# A minibinder against NACHT, LRR and PYD domains-containing protein 12-like

The target is a segment of NACHT, LRR and PYD domains-containing protein 12-like. All structures and binding outcomes here are computed predictions, not laboratory measurements.

Target sequence: MLQMSEEPLDELNAMKYNTSYEGRRRLIPAVINCRKALFSGCNLSDQHCEIVSSALQSSNCVLRELDLSNNDLQDSGVKFISDGLKNPNCQLQILRY

Starting design: EIRTFNEREKDGTRYRLILDNDRKEITFLSIKPGKETFDEIPMTITRPLTDSEAVAFMRKLAQ

Folding the sequences together gives this model.
């Protein structure tokens, strides 16, 4: 299990930590403590986008780059993320979907 | 791919431009110092913008 540290991770690549979609999806809350998060093709849904959006709005979030490509996020998922990008606390610079 | 660009004025006002070249959409935000609220201007573009073009456009809107 990935242990949250006091220092942010440079990169969280979901493919490195688990071979199952469920295991990879469980890593989504950890995006708040990394600079780059790669979740391409992880069978994510709009519910995961809501978690990500909440993280982006936190002043504790250091995330700069996020890859959510190859997931069926639906229009609702894209809307969650878009709302997060507008929050003044959001520091994200690059989003792939 | 979405890219965001940020710039701060001397009075603490922050400007942000959110560029979505795939959907050909831009959102410009003007964020007052110490506030959680912002003014928002959504726009559409006819062609993808480079990072340099996006920054230049953000600065023109901030005038």
């Amino acid at each position: 299990m990935l242990q949250m540290s006091e220092e942010p991770l440079d990169e969280l690549n979901a493919m490195k930590y688990n071979t199952s979609y469920e295991g990879r999806r469980r890593l989504i809350p950890a995006v708040i403590n990394c600079r780059k998060a790669l979740f391409s093709g992880c069978n994510l849904s709009d519910q995961h986008c809501e978690i990500v959006s909440s993280a982006l709005q936190s002043s504790n979030c250091v995330l700069r780059e996020l890859d959510l490509s190859n997931n069926d996020l639906q229009d609702s998922g894209v809307k969650f993320i878009s709302d997060g990008l507008k929050n003044p606390n959001c520091q994200l610079q690059i989003l792939r979907y | 791919e979405i890219r965001t660009f940020n710039e701060r004025e001397k009075d603490g006002t922050r400007y942000r431009l959110i560029l979505d070249n795939d959907r050909k959409e831009i959102t410009f935000l003007s964020i007052k110092p110490g506030k959680e609220t912002f003014d928002e201007i959504p726009m559409t573009i006819t062609r993808p913008l480079t990072d340099s073009e996006a920054v230049a456009f953000m600065r023109k809107l901030a005038q």

The binder has 63 residues, so any higher residue number belongs to the target. Its first strand pairs with the target's last, forming backbone hydrogen bonds from Ile2 to Leu95 and from Thr4 to Gln93, while Glu1 makes a salt bridge with Arg96. Asp20 and Arg23 hydrogen-bond to Tyr97.

Nearby, a target helix ends at Leu85 and Lys86 and runs into a loop containing Pro88. The binder's Arg14 and Arg16 hydrogen-bond to the backbone here, Ile18, Leu29, Ile31 and Phe38 provide packing, and Glu40 pairs with Lys86. Each variant is built on, and compared with, the best design so far, called the working design.

## The paired strands

Variant T4V/I26A is predicted to be strongly affinity-enhancing and becomes the working design. Valine gives up threonine's hydrogen bond to the Leu92 backbone but packs against Leu92 and Gln93, keeping the strand pairing. Position 26 makes no steady target contact before or after. Asp20 loses its bond to Tyr97, and Ile31's packing on Pro88 fades. A nonpolar, strand-favoring valine plausibly suits the site, but the substitutions cannot be credited separately.

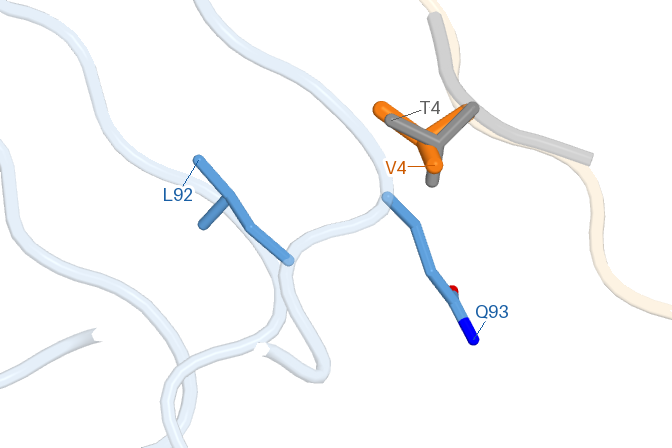
T4V beside target Leu92 and Gln93, with the old side chain gray, the new one orange and target residues blue. Dashes in these pictures mark polar contacts in a single prediction; the description keeps to bonds found in a majority of the models.

With E1K, predicted engagement of the target wanes sharply. Lysine still lies against Ile94 and Arg96, but the salt bridge gives way to neighboring positive charges, whose repulsion probably contributes. Arg3 gains a hydrogen bond to the Gln93 backbone, and Ile2 loses contact with Leu85.

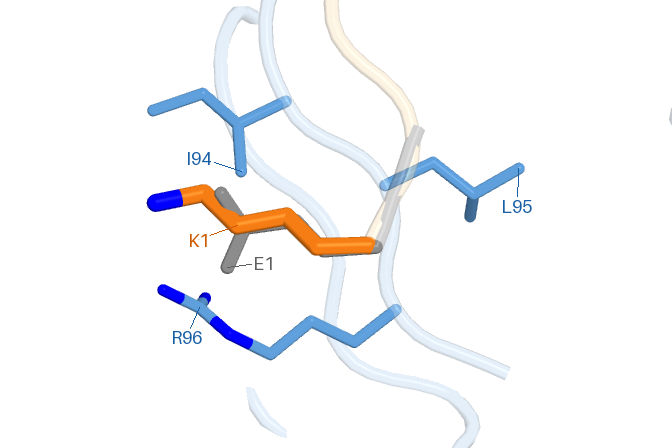
E1K with target Ile94, Leu95 and Arg96.

## The helix end and the Pro88 loop

The R16K/F38A variant is modelled to engage the target far less strongly than the working design. Arg16, on the second strand, bonds to the backbone of Leu85, Asn87, Pro88 and Cys90; lysine, lacking arginine's broad guanidinium group, misses Pro88. Alanine loses the packing of Phe38, a loop residue, against Lys86, Asn87 and Pro88. Either loss could matter.

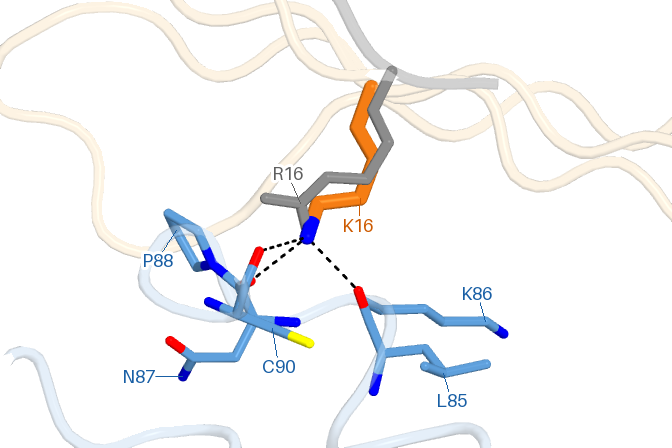
R16K with target Leu85 through Pro88 and Cys90.

Variant R14F is predicted to be affinity-lowering. Arg14, also on the second strand, rests on Pro88 and hydrogen-bonds to its backbone. Phenylalanine's ring cannot donate that bond and makes no steady target contact.

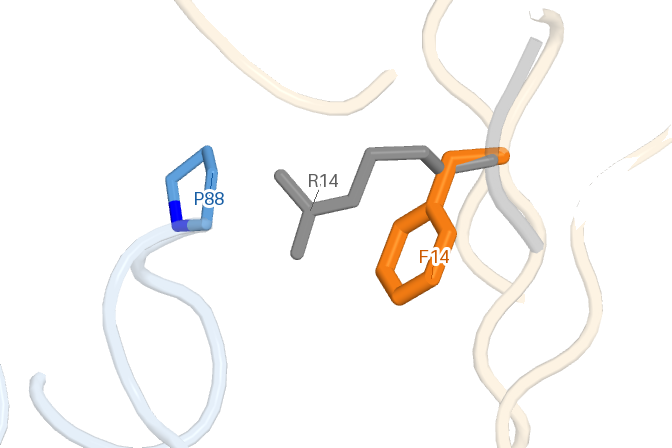
R14F near target Pro88.

## The first strand and the Phe38 loop

Computed engagement weakens with E1M. Methionine preserves the packing on Ile94 and Arg96 but cannot form the salt bridge, suggesting that the charge helps in this working design.

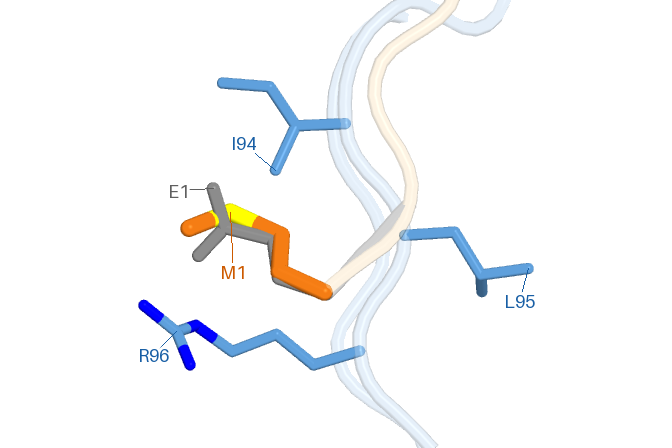
E1M with target Ile94, Leu95 and Arg96.

The I2V variant is expected to bind about as strongly as the working design, which stays unchanged. The shorter valine no longer reaches Leu85, but keeps the backbone bond to Leu95 and packs on Leu95 and Tyr97. That particular contact with Leu85 seems dispensable.

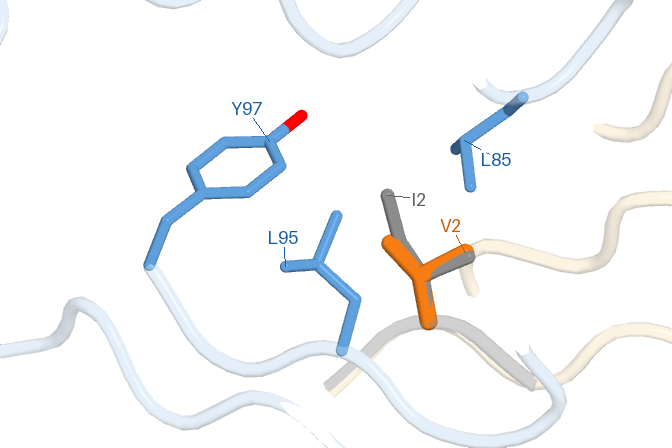
I2V with target Leu85, Leu95 and Tyr97.

Variant R3N/F38L is predicted to lower affinity sharply. Arg3 lies along Ile94, whereas asparagine only grazes Gln93 and Ile94. Leucine merely brushes Lys86, losing the aromatic ring's wider coverage. Ile18, Asp20 and Ile31 gain contacts, apparently too little to compensate.

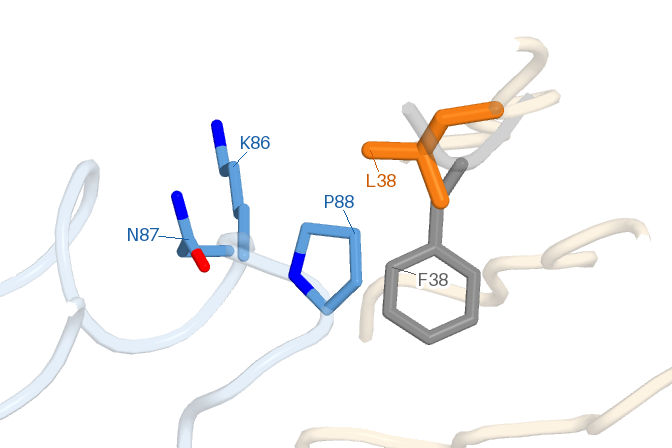
F38L with target Lys86, Asn87 and Pro88.

## The sheet facing Lys86 and Pro88

Predicted engagement drops steeply with R16Y. The variant cannot be placed reliably on the target, so its contacts are unknown. A rigid ring with a single hydroxyl is presumably a poor substitute for arginine, which can donate hydrogen bonds to several backbone carbonyls at once.

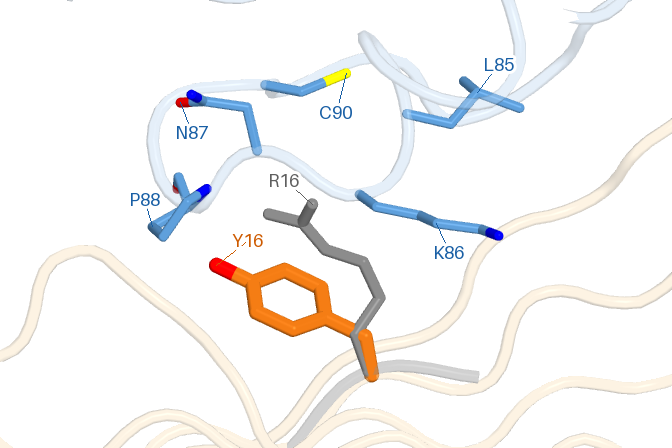
R16Y, laid onto the earlier design's pose, with target Leu85 through Pro88 and Cys90.

The R14Y variant is computed to bind less strongly than the working design. Although tyrosine can donate a hydrogen bond, it makes no steady target contact. As with phenylalanine, the likely cost is the loss of arginine's hold on Pro88.

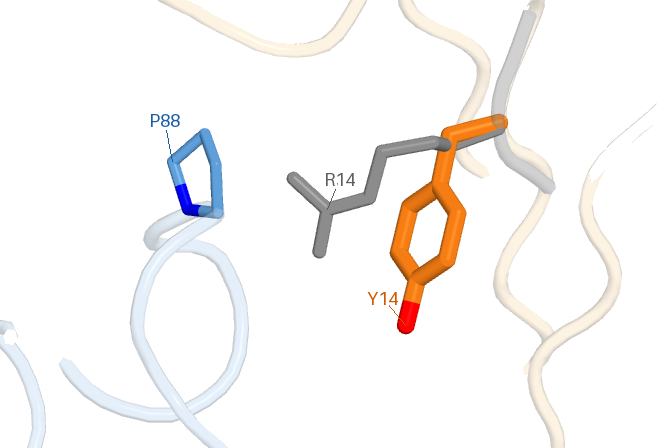
R14Y near target Pro88.

Variant L29I is modelled as strongly affinity-lowering. Both isomers pack on Lys86 from the third strand, and Ile18 and Ile31 even gain packing on Lys86 and Pro88, respectively. The contacts do not explain this result.

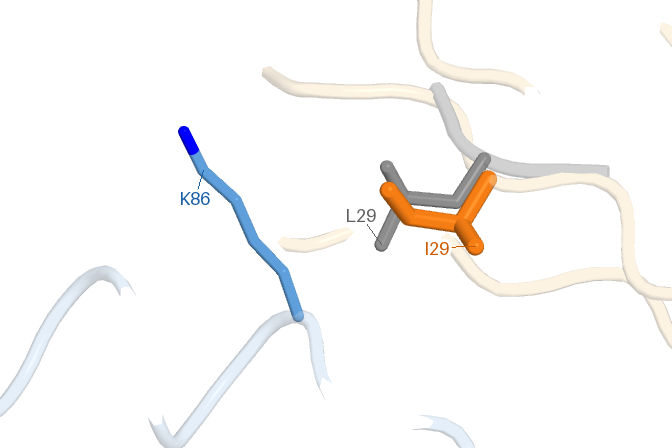
L29I against target Lys86.

## The amino terminus and its neighbors

With I2L/F38M, expected engagement falls markedly. Leucine keeps the contacts with Leu95 and Tyr97 but loses Leu85, while methionine packs only on Pro88. Arg16 and Ile31 gain some packing. Since I2V loses Leu85 without apparent cost, suspicion falls on position 38, though leucine is not tested alone.

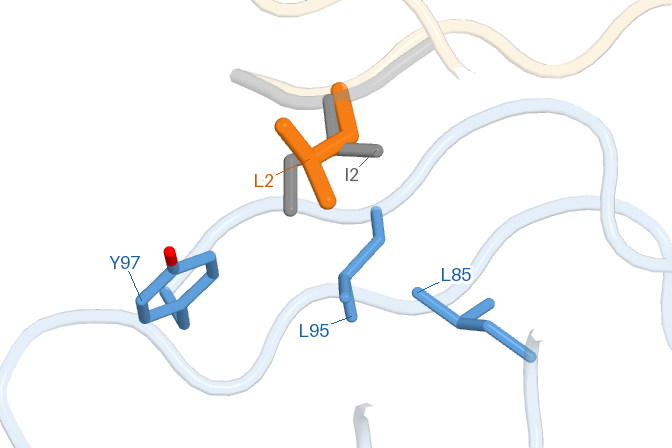
I2L with target Leu85, Leu95 and Tyr97.

The E1I/I2M variant is predicted to bind about as strongly as the working design and is not carried forward. Ile1 packs on Arg96 without the salt bridge or the Ile94 contact, and Met2 keeps Leu95 and Tyr97 but loses Leu85. Arg3 leaves Ile94, while Asp20 regains its bond to Tyr97. The salt bridge thus appears not to be essential.

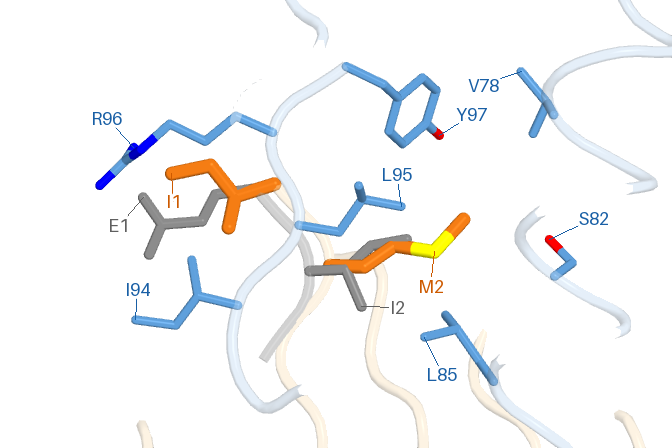
E1I and I2M with target Val78, Ser82, Leu85 and Ile94 through Tyr97.

## Around Pro88 and Arg96

Variant I31M is predicted to be affinity-enhancing and becomes the working design. Ile31, on the third strand, only skims Pro88, whereas methionine packs against it. The longer, flexible side chain probably reaches the nonpolar proline ring more easily. Phe38 loses its contact with Lys86 but stays on Pro88.

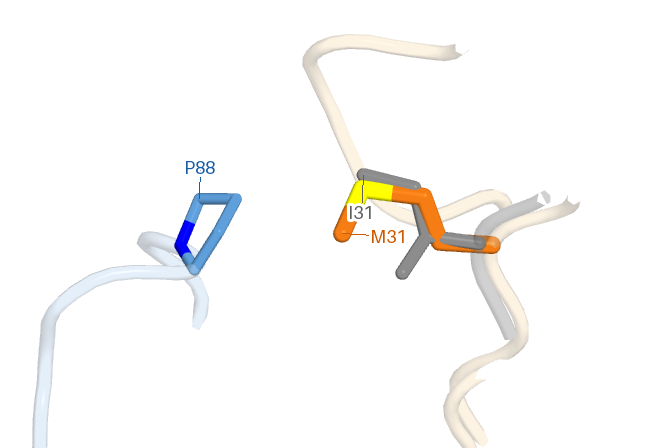
I31M beside target Pro88.

Modelled engagement wanes with E1Y/R3K. Tyrosine packs on Arg96 and hydrogen-bonds to it, but loses the salt bridge and Ile94. Lysine also leaves Ile94 and only grazes Gln93. Uncovering Ile94 may contribute, although E1I/I2M tolerates the same loss. Asp20 and Arg23 gain contacts with Tyr97.

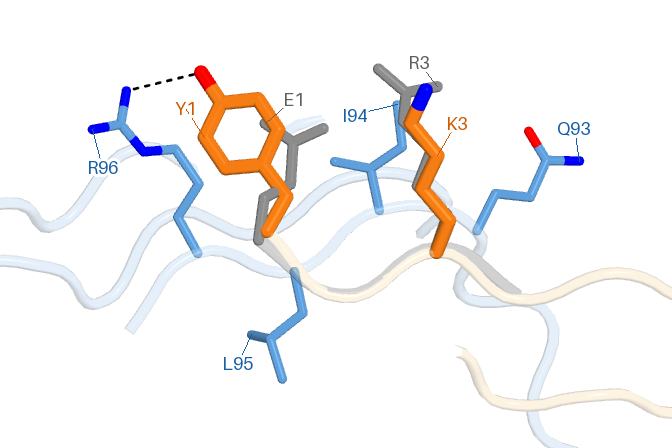
E1Y and R3K with target Gln93 through Arg96.

The E1M variant, now built with Met31, is expected to bind about as strongly as the working design, which keeps Glu1. Methionine again preserves packing on Ile94 and Arg96 without the salt bridge. The contacts do not explain why the earlier penalty disappears, so the bridge's value remains uncertain.

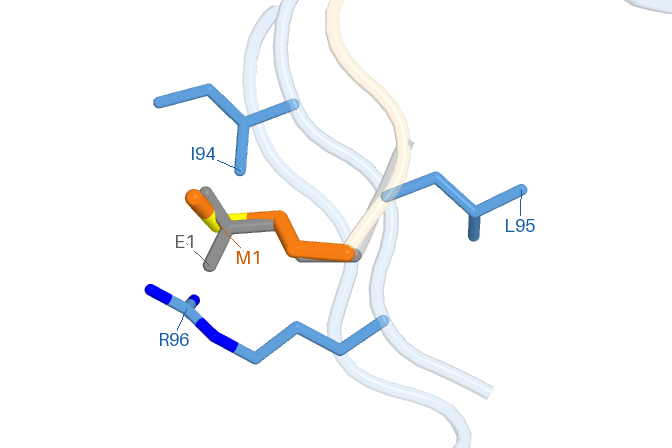
E1M with target Ile94, Leu95 and Arg96.

Variant E1D/F38V is computed to lower affinity greatly. The shorter aspartate keeps the Arg96 salt bridge but misses Ile94, and valine still packs on Pro88. Arg16 and Arg23 gain packing. Keeping the charge and touching the proline are apparently not enough, though neither substitution can be singled out.

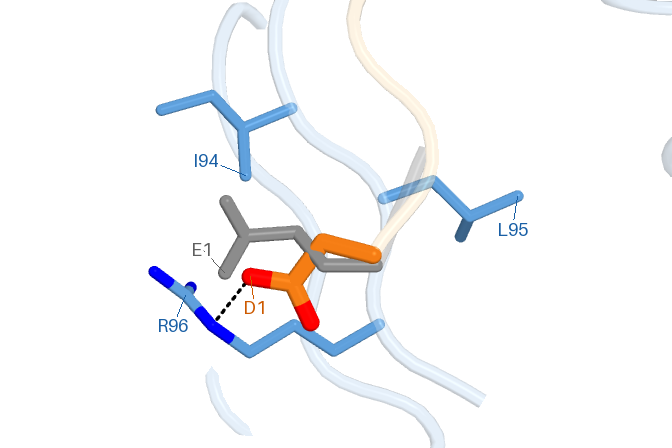
E1D with target Ile94, Leu95 and Arg96.

## Packing from Leu85 to Ile94

Predicted engagement declines sharply with I18T. Ile18 packs on Leu85 from the second strand, whereas the smaller, polar threonine makes no steady target contact. Losing this hydrophobic pairing is the likely cause.

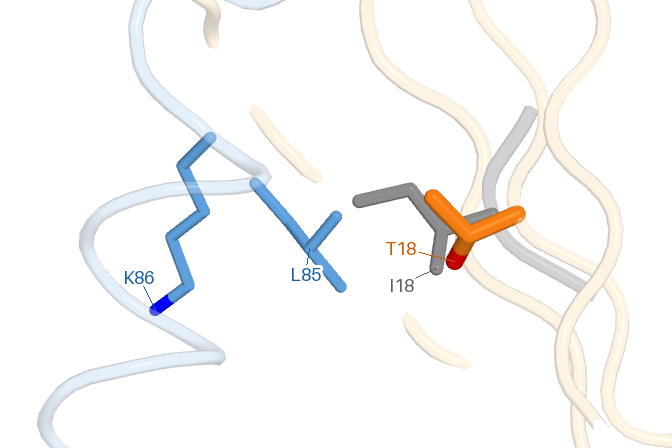
I18T near target Leu85 and Lys86.

The R3S/F38L variant is modelled to bind far less strongly than the working design. Serine only brushes Gln93 and Ile94, and leucine loses the Pro88 contact. Both remove packing, so their effects cannot be separated.

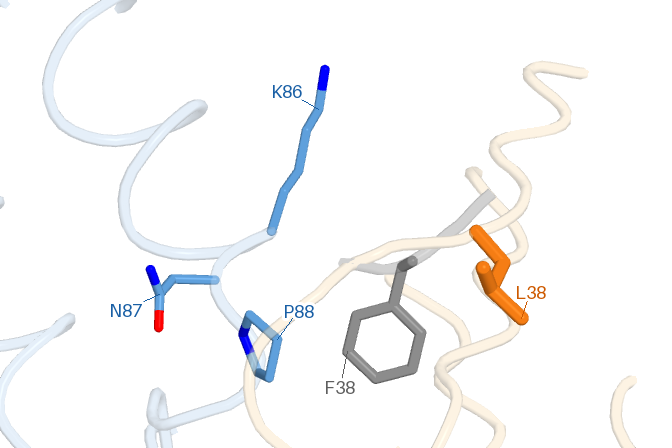
F38L with target Lys86, Asn87 and Pro88.

## The resulting complex

The best design carries T4V, I26A and I31M. It is predicted to bind far better than the starting design, with a confidently modelled interface.

Final design: EIRVFNEREKDGTRYRLILDNDRKEATFLSMKPGKETFDEIPMTITRPLTDSEAVAFMRKLAQ

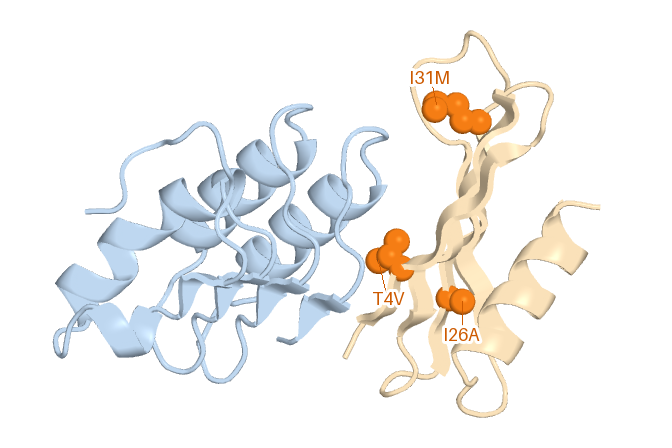
The whole final complex, with the target pale blue, the binder pale orange and side chains that differ from the start as orange spheres.

## What this target wants

The predictions favor a binder strand paired with the target's Gln93 and Leu95. Valine suits binder position 4, though it is tested only alongside Ala26. Position 2 accepts isoleucine or valine, and perhaps methionine. At position 1, glutamate complements Arg96, nonpolar residues are sometimes tolerated, and lysine should be avoided.

At the target's helix end and loop, they favor Arg14 and Arg16 as hydrogen-bond donors to the backbone, and disfavor aromatic replacements. Hydrophobic packing is best supplied by Ile18 on Leu85, Leu29 on Lys86 and Met31 on Pro88; threonine at 18 and even isoleucine at 29 are costly.

Phe38 and Arg3 are worth keeping, since every variant replacing either is predicted to bind less well, although each also carries another substitution. Glu40 keeps its salt bridge with Lys86, but its importance is untested.